Q: What surface of the target does the binder cover?

A: The target is the flagellar protein FliL from Saccharospirillaceae. The binder, a nanobody, covers an exposed strand, the loops flanking it and one face of a neighbouring helix. Nothing here is measured: all structures and effects on binding are a model's predictions.

Q: These are the sequences, each numbered sequentially rather than by an antibody scheme.

Target: MKIAYLPLRRHWLALLCLAGSVFWFPAQAQDFDFSPAQAQYLDLQPEFVLNYGQDGRVRFLRLEITLVMINETDVIDAGYHSAGLRHIVVMNVTGAQHADLHDLGRRDALRERILEDMREYMNRETGRPMIQQVLFSNLILQ

Starting nanobody: QVQLQESGGGLVQAGGSLRLSCAASGSNIYNRIMGWYRQAPGKQREFVAISFVGFIAYAGSVKGRFTISRDNAKNTVYLQMNSLEPEDTAVYYCNVLMNGKNYWGQGTQVTVSA

Backbone model:
């Protein structure tokens, strides 16, 4: 039933830039109980344009967030809560340090914290955490 | 009472593209959840895409190949289908969710030949 699982929690997603190097890695596998083709994907709209720069410099980023869920009912329910889910992204990202967005390991930690906060929020609002993964489906740092 | 009319279906070879349209009448689609569903022979109707203010969602089987969009001035929602595969063959239905109830169009047939 499960495809890979273990997928994959880590991704140095742009790992493709590594040709032939010795490691490849991300230890972080996401275990889905379902195949990616069976997943449902919710894109928060519009994209985020946020300032970050707790180190005394102000910078902008553009971020697209996609949520991964198991079924359509969860997609619709999460969609009705999209304003709260957006707020969680904004608070986590605008509170982030420069390295949280520029260091791949720290970026992954930030993404996981957003996921945890979103799951807690949905559980509090609806009784079910629903969201299986948060993806930074596009991120442009300036 | 809202009525939905789909169009744009047809026969296409694998790898091809089609654009479906769903014209709504009797109600404005602004601030409404609009979606596309499909039903292949012998299967249950399944979710394809949903559009609303604040989010867009796709089934994993079509993510990256299909794009939902809308034109509020024409009271119309679209489904752009690229890289079509024989498994996409189905009747495609437009849907609007209003006041807790789903309203459906009559469907348009899409057939993708190998």
């Amino acid at each position: 039933m499960k495809i890979a699982y273990l997928p994959l929690r880590r991704h140095w997603l742009a790992l493709l830039c590594l040709a032939g190097s010795v490691f490849w890695f991300p230890a972080q596998a996401q275990d889905f109980d379902f195949s990616p083709a069976q997943a449902q994907y919710l894109d928060l709209q519009p994209e985020f344009v946020l300032n970050y720069g707790q180190d005394g410099r102000v910078r902008f980023l553009r971020l697209e967030i996609t949520l991964v869920m198991i079924n359509e009912t969860d997609v619709i329910d999460a969609g009705y809560h999209s304003a709260g889910l957006r707020h969680i992204v904004v608070m986590n990202v605008t509170g982030a340090q420069h390295a949280d967005l520029h260091d791949l390991g720290r970026r992954d930690a930030l993404r996981e914290r957003i996921l945890e906060d979103m799951r807690e929020y949905m559980n509090r609002e609806t009784g079910r955490p629903m969201i299986q993964q948060v993806l930074f489906s596009n991120l442009i740092l300036q | 009472q809202v009525q939905l009319q789909e169009s744009g279906g047809g026969l296409v070879q694998a790898g091809g593209s089609l654009r479906l349209s769903c014209a709504a009448s009797g109600s404005n689609i602004y601030n409404r959840i609009m979606g596309w569903y499909r039903q292949a022979p012998g299967k249950q109707r399944e979710f394809v895409a949903i559009s609303f203010v604040g989010f867009i969602a796709y089934a994993g089987s079509v993510k990256g190949r299909f794009t939902i969009s809308r034109d509020n001035a024409k009271n119309t929602v679209y489904l752009q289908m690229n890289s079509l595969e024989p498994e996409d063959t189905a009747v495609y239905y437009c849907n609007v969710l209003m006041n807790g109830k789903n309203y459906w169009g009559q469907g348009t047939q899409v057939t993708v030949s190998a």

How do they meet?

A: The binder's G54, I56, Y58, G60 and S61, in and just after CDR2, form backbone hydrogen bonds with the target's Q45, D43, Y41, A39 and A37, respectively. The binder's F55 lies between strand and helix, against target L42 and G79. Along the helix, binder Y37 and F47 meet E72, I50 meets I76, and I33 meets Y80. Each round alters the incumbent, the best nanobody so far, and its substitutions carry forward only if they improve on it.

Q: Do F55Y and Y58Q leave the target bound more firmly than the starting design does?

A: No, far less firmly, by prediction. F55 rested against target L42 and G79, and Y58 paired with Y41, but the variant cannot be placed reliably. A hydroxyl may suit that greasy spot poorly, though either substitution could be responsible.

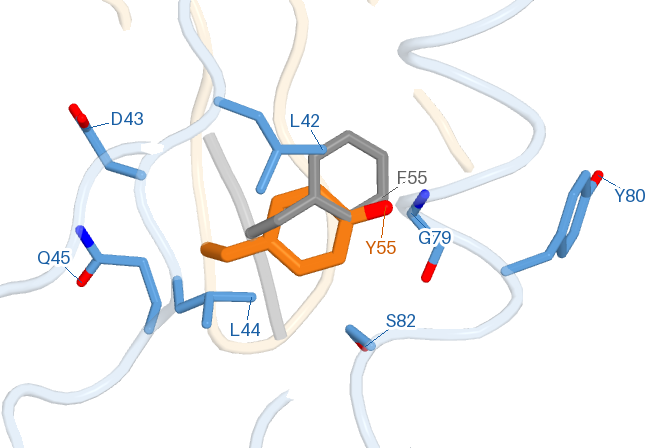
F55Y overlaid on the earlier pose near target L42 and G79, with the old side chain gray, the new one orange and target residues blue. Each close-up shows one of several predicted models, with close polar atoms joined by dashes; some don't hold up in repeat predictions, and the text doesn't count them.

Q: Do I29V and Y58K make the binder stick better?

A: Yes, predicted binding improves, and this becomes the incumbent. Position 29 in CDR1 has no lasting target contact either way, and K58 keeps the backbone bond to target Y41. Binder I50 loses its packing with I76, and K63 its salt bridge to D43, so the contacts do not explain the gain.

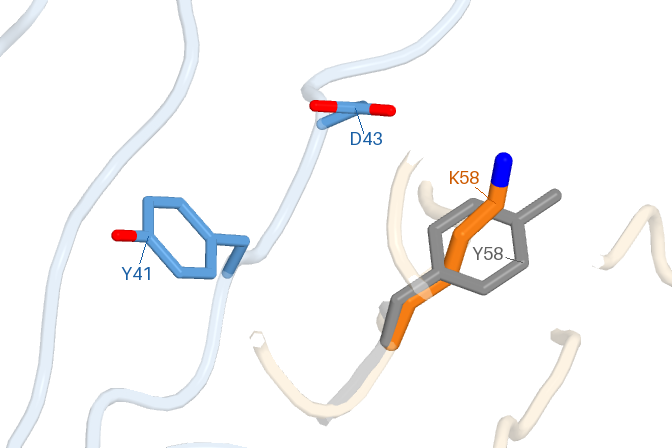
Y58K beside target Y41 and D43.

Q: Do V53I and G54R improve complementarity at the interface?

A: No, modelled binding worsens greatly. Position 53 goes from grazing target S82 to grazing Q45. R54 keeps the backbone bond to Q45, but binder F52 loses the contact with Y80 that it has in the incumbent. Glycine may allow a turn that arginine strains.

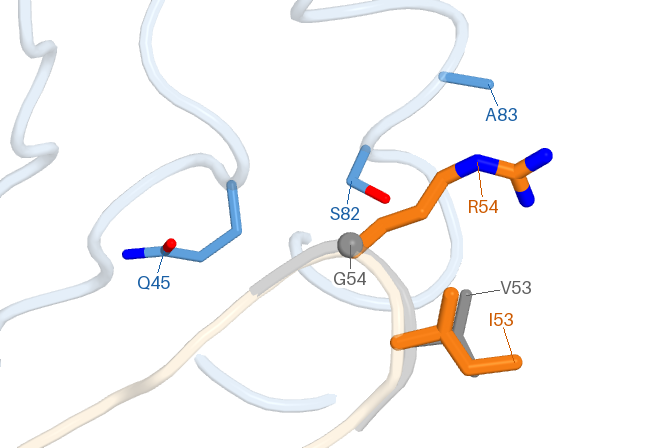
G54R and V53I near target Q45, S82 and A83.

Q: Is the target held more firmly with V53D and L97R?

A: No, it is predicted to be held about as firmly, so the incumbent stays. D53, like valine, only brushes target S82. In CDR3, L97 lay against Y80, whereas R97 forms a salt bridge with E72 and touches I76. The new charge pair may merely offset the lost hydrophobic contact.

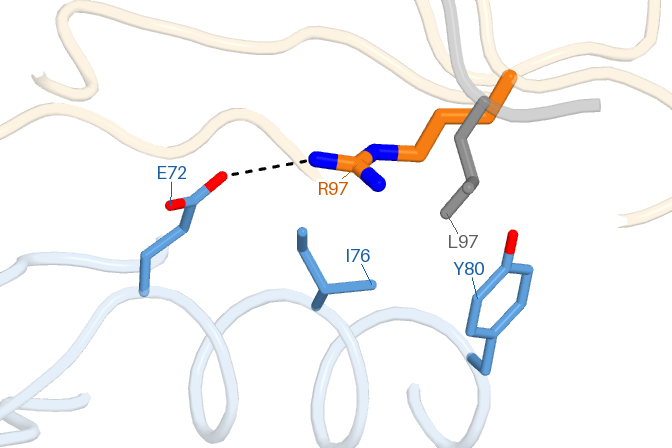
L97R with target E72, I76 and Y80.

Q: Do F55R and I56V help the binder stick?

A: No, computed binding is much worse. F55 sat on target L42 and G79, while I56 bonded to D43's backbone and touched Q45; the variant has no trustworthy pose. Putting a charge in place of that ring is plausibly costly, but it is not tested alone.

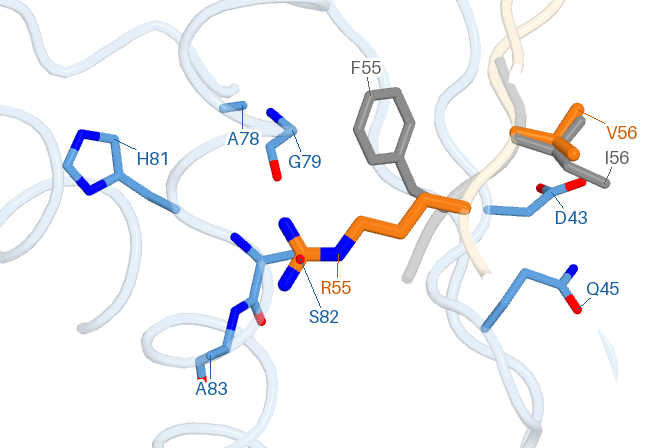
F55R and I56V overlaid on the earlier pose near target D43, Q45 and G79.

Q: Do F55W, A57G and K58Y give a better fit?

A: No, predicted binding falls sharply. F55 and A57 both touched target L42, and K58 paired with Y41. With no dependable placement for the variant, the three effects cannot be separated.

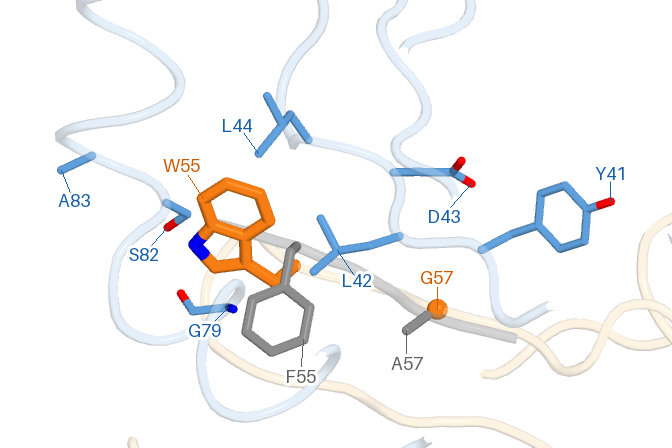
F55W and A57G overlaid on the earlier pose near target Y41, L42 and G79.

Q: Do F52M and G54K tighten the hold?

A: No, the modelled hold is far weaker. Methionine loses the contact that F52's ring made with target Y80, while K54 keeps the backbone bond to Q45. As with G54R, a long side chain at 54 coincides with losing that Y80 contact.

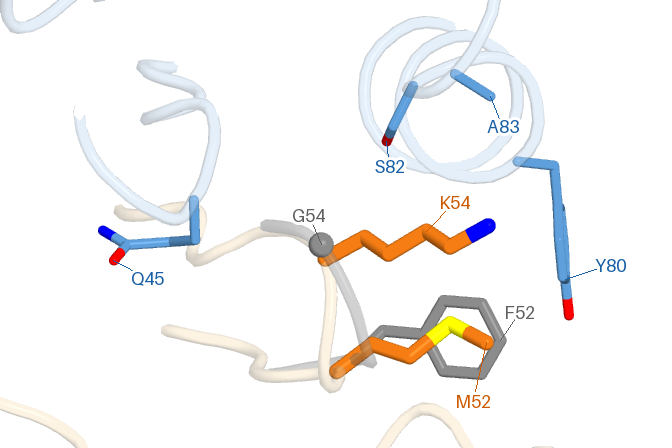
G54K and F52M near target Q45 and Y80.

Q: Does the binder stick better with G54A and F55I?

A: No, it is expected to bind much worse. G54 bonded to target Q45 and F55 covered L42 and G79, but the variant's position is uncertain. Branched isoleucine may not replace a flat ring, or even a methyl at 54 may hinder the turn.

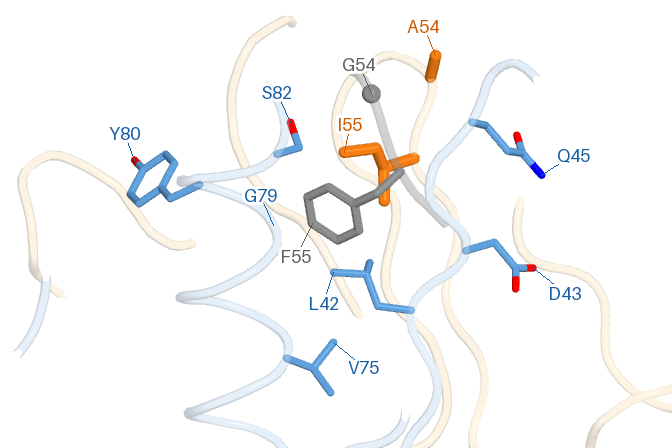
F55I and G54A near target L42, Q45 and G79.

Q: Do I50Y, F52L and A59P improve complementarity?

A: No, computed binding drops steeply. I50 skimmed target V75 and I76, F52 met Y80, and A59 lightly touched A39 to Y41. No reliable pose remains. Tyrosine could crowd the helix, or proline could distort the paired backbone.

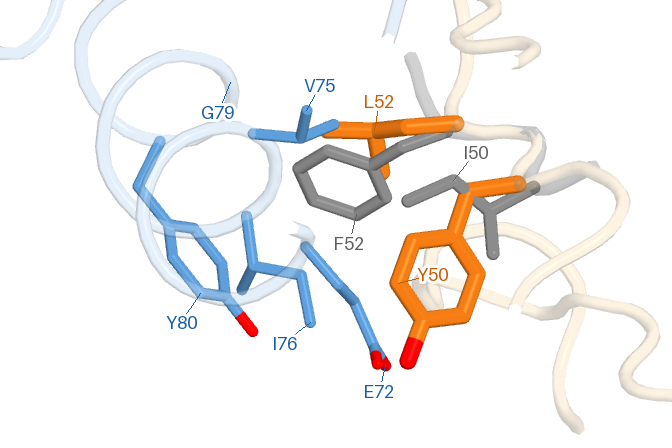
I50Y and F52L overlaid on the earlier pose near target V75, I76 and Y80.

Q: Do F55W and K101R leave the target more firmly bound?

A: No, far less firmly in the model. W55 keeps the contacts with target L42 and G79 and adds a hydrogen bond to G79's backbone. Position 101 in CDR3 stays clear of the target. Binder I50 regains I76, but F52 loses Y80 and A57 loses L42, suggesting that the larger ring unsettles its neighbours.

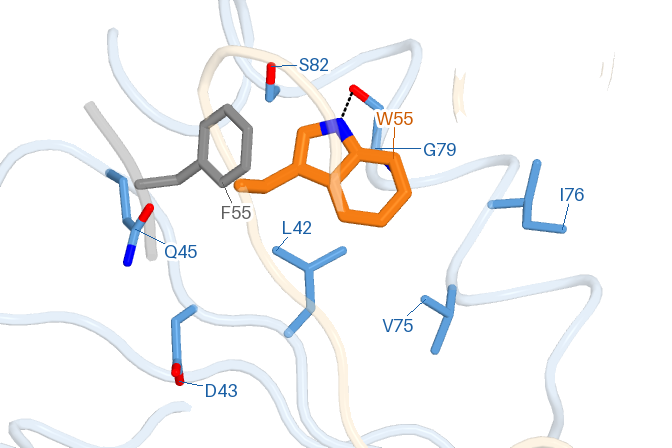
F55W beside target L42, G79 and S82.

Q: Do F52Y and I56T make it stick better?

A: Yes, predicted binding improves, giving a new incumbent. Y52 lies against target Y80 as phenylalanine did. T56 keeps the backbone bond to D43 and hydrogen-bonds to Q45, which isoleucine only leaned on. A polar partner plausibly suits glutamine, though the substitutions share the credit.

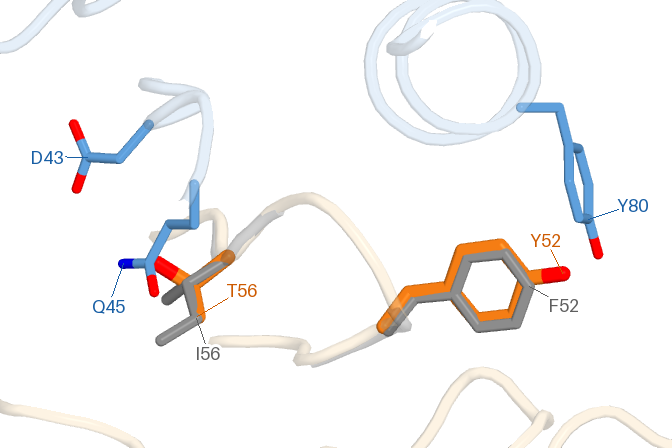
I56T and F52Y with target D43, Q45 and Y80.

Q: Do F55W and M98K improve the fit?

A: No, modelled binding worsens. W55 again covers target L42 and G79 and bonds to G79's backbone, and binder I50 regains I76. Position 98 in CDR3 has no stable contact before or after. These contacts do not account for the decline.

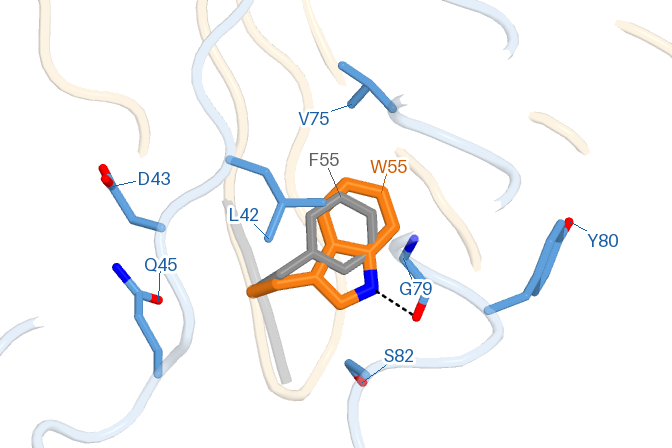
F55W near target L42, V75 and G79.

Q: Is the grip firmer with F55W and K58Y?

A: No, the predicted grip is much weaker. The incumbent's contacts from 55 to target L42 and G79, and from 58 to Y41, give way to an unresolved pose. Tyrosine at 58 has a defined pose alongside F55 in the starting design, so the combination may be the trouble.

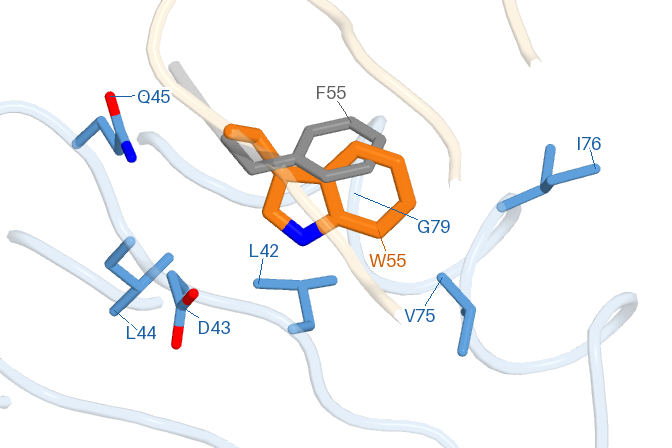
F55W overlaid on the earlier pose near target L42, V75 and G79.

Q: Do Y52R and A59F help it stick?

A: No, computed binding is far worse, and the binder shifts. Y52 touched target Y80 and A59 skimmed A39 to Y41; neither replacement finds a lasting contact. Phenylalanine may be too bulky so close to the strand.

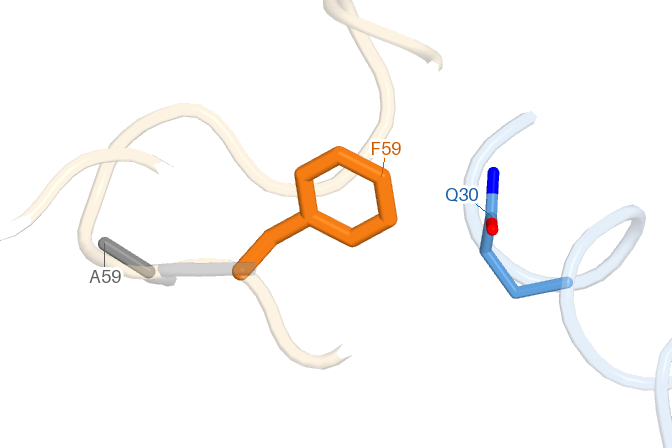
A59F near target Q30, with the old binder overlaid on the new pose.

Q: Do F55W, K58Y and M98K improve complementarity?

A: No, predicted binding worsens greatly. F55 touched target L42 and G79, K58 paired with Y41, and M98 had no steady partner. The variant cannot be placed with confidence, whereas F55W and M98K without K58Y can, which points to tyrosine at 58 being harmful in this setting.

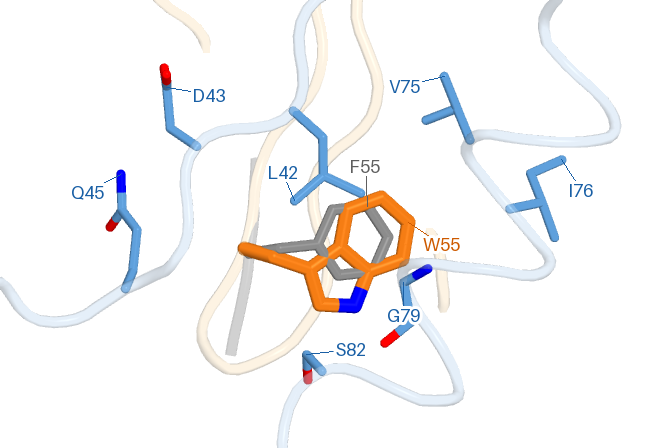
F55W overlaid on the earlier pose near target L42, I76 and G79.

Q: Do Y52G, F55W and A57G leave the target more firmly bound?

A: Yes, more firmly by prediction, and this is the new incumbent. G52 gives up target Y80, and G57 only brushes Y41, L42 and V75, where alanine sat against L42. W55 covers L42 and G79, bonds to G79's backbone and now reaches S82, while binder I50 regains I76. The glycines may give tryptophan room to settle, though no substitution is isolated.

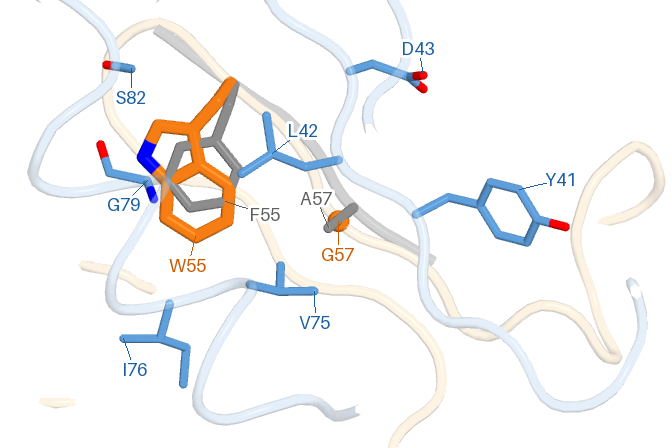
F55W and A57G among target L42, V75, G79 and S82.

Q: Do I33Y and G57S make the binder stick better?

A: No, modelled binding is much worse, and the pose moves. In CDR1, position 33 trades target Y80 for I76, and S57 bonds to the backbone of Y41, which glycine only brushed. Binder T56 bonds to Q45 and W55 gains V75, but W55 loses S82 and I50 loses I76. The added bulk may push the binder out of its seat.

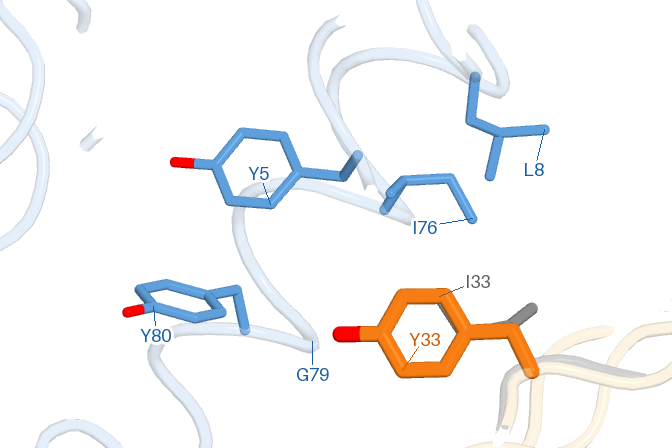
I33Y near target I76 and Y80, with the old binder overlaid on the new pose.

Q: Do G57T and A59H improve the fit?

A: No, predicted binding falls a long way. T57 presses on target L42 and V75, which glycine only skimmed. H59 touches Q38 and bonds to A37's backbone, replacing alanine's light contact with A39 to Y41. Yet binder W55 again loses S82, so the larger side chains may hold it away from the helix.

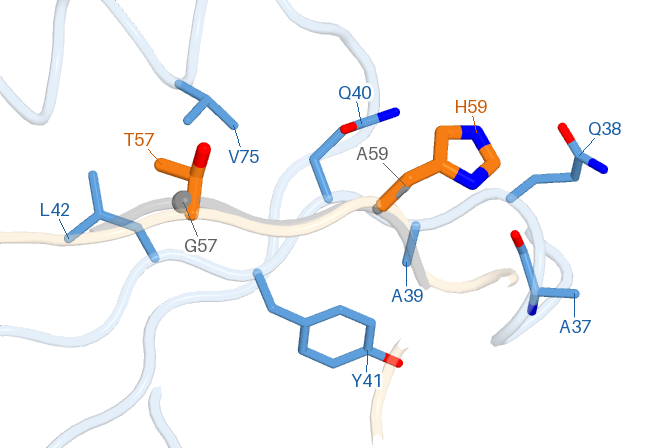
A59H and G57T near target A37, Q38, L42 and V75.

Q: Which design is best overall?

A: The one carrying I29V, F52G, F55W, I56T, A57G and Y58K. It is predicted to bind far better than the start, with a confidently modelled interface.

Final nanobody: QVQLQESGGGLVQAGGSLRLSCAASGSNVYNRIMGWYRQAPGKQREFVAISGVGWTGKAGSVKGRFTISRDNAKNTVYLQMNSLEPEDTAVYYCNVLMNGKNYWGQGTQVTVSA

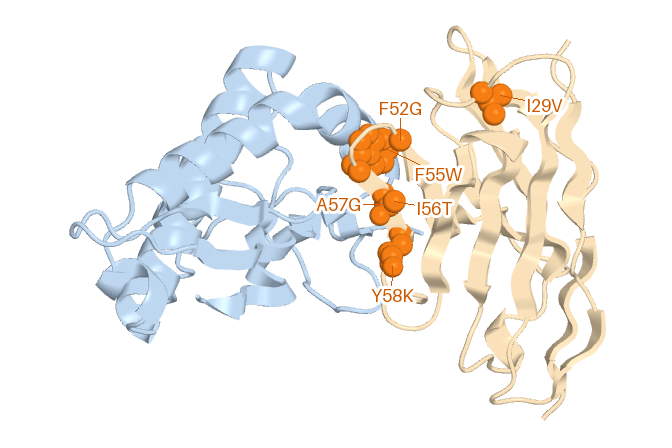
The final complex, with the target pale blue, the binder pale orange and side chains that differ from the start as orange spheres.

Q: What does this target want from a binder?

A: The predictions favor backbone pairing from binder positions 54, 56, 58, 60 and 61 to target Q45, D43, Y41, A39 and A37. Beside it, they favor an aromatic ring at 55 over L42 and G79, where the target's lack of a side chain leaves room. Tryptophan also bonds to G79's backbone, but comes out ahead only with glycines at 52 and 57 and lysine at 58.

Threonine suits 56, although its side-chain bond to Q45 does not persist in the final design. On the helix, the favored arrangement keeps binder I33 against Y80, I50 against I76, and Y37 and F47 at E72.

The predictions disfavor replacing G54, enlarging A59, putting serine or threonine at 57, using arginine or isoleucine at 55, and pairing W55 with Y58. Every round changes several residues, so these are patterns rather than isolated effects, and added hydrogen bonds or salt bridges do not guarantee better predicted binding.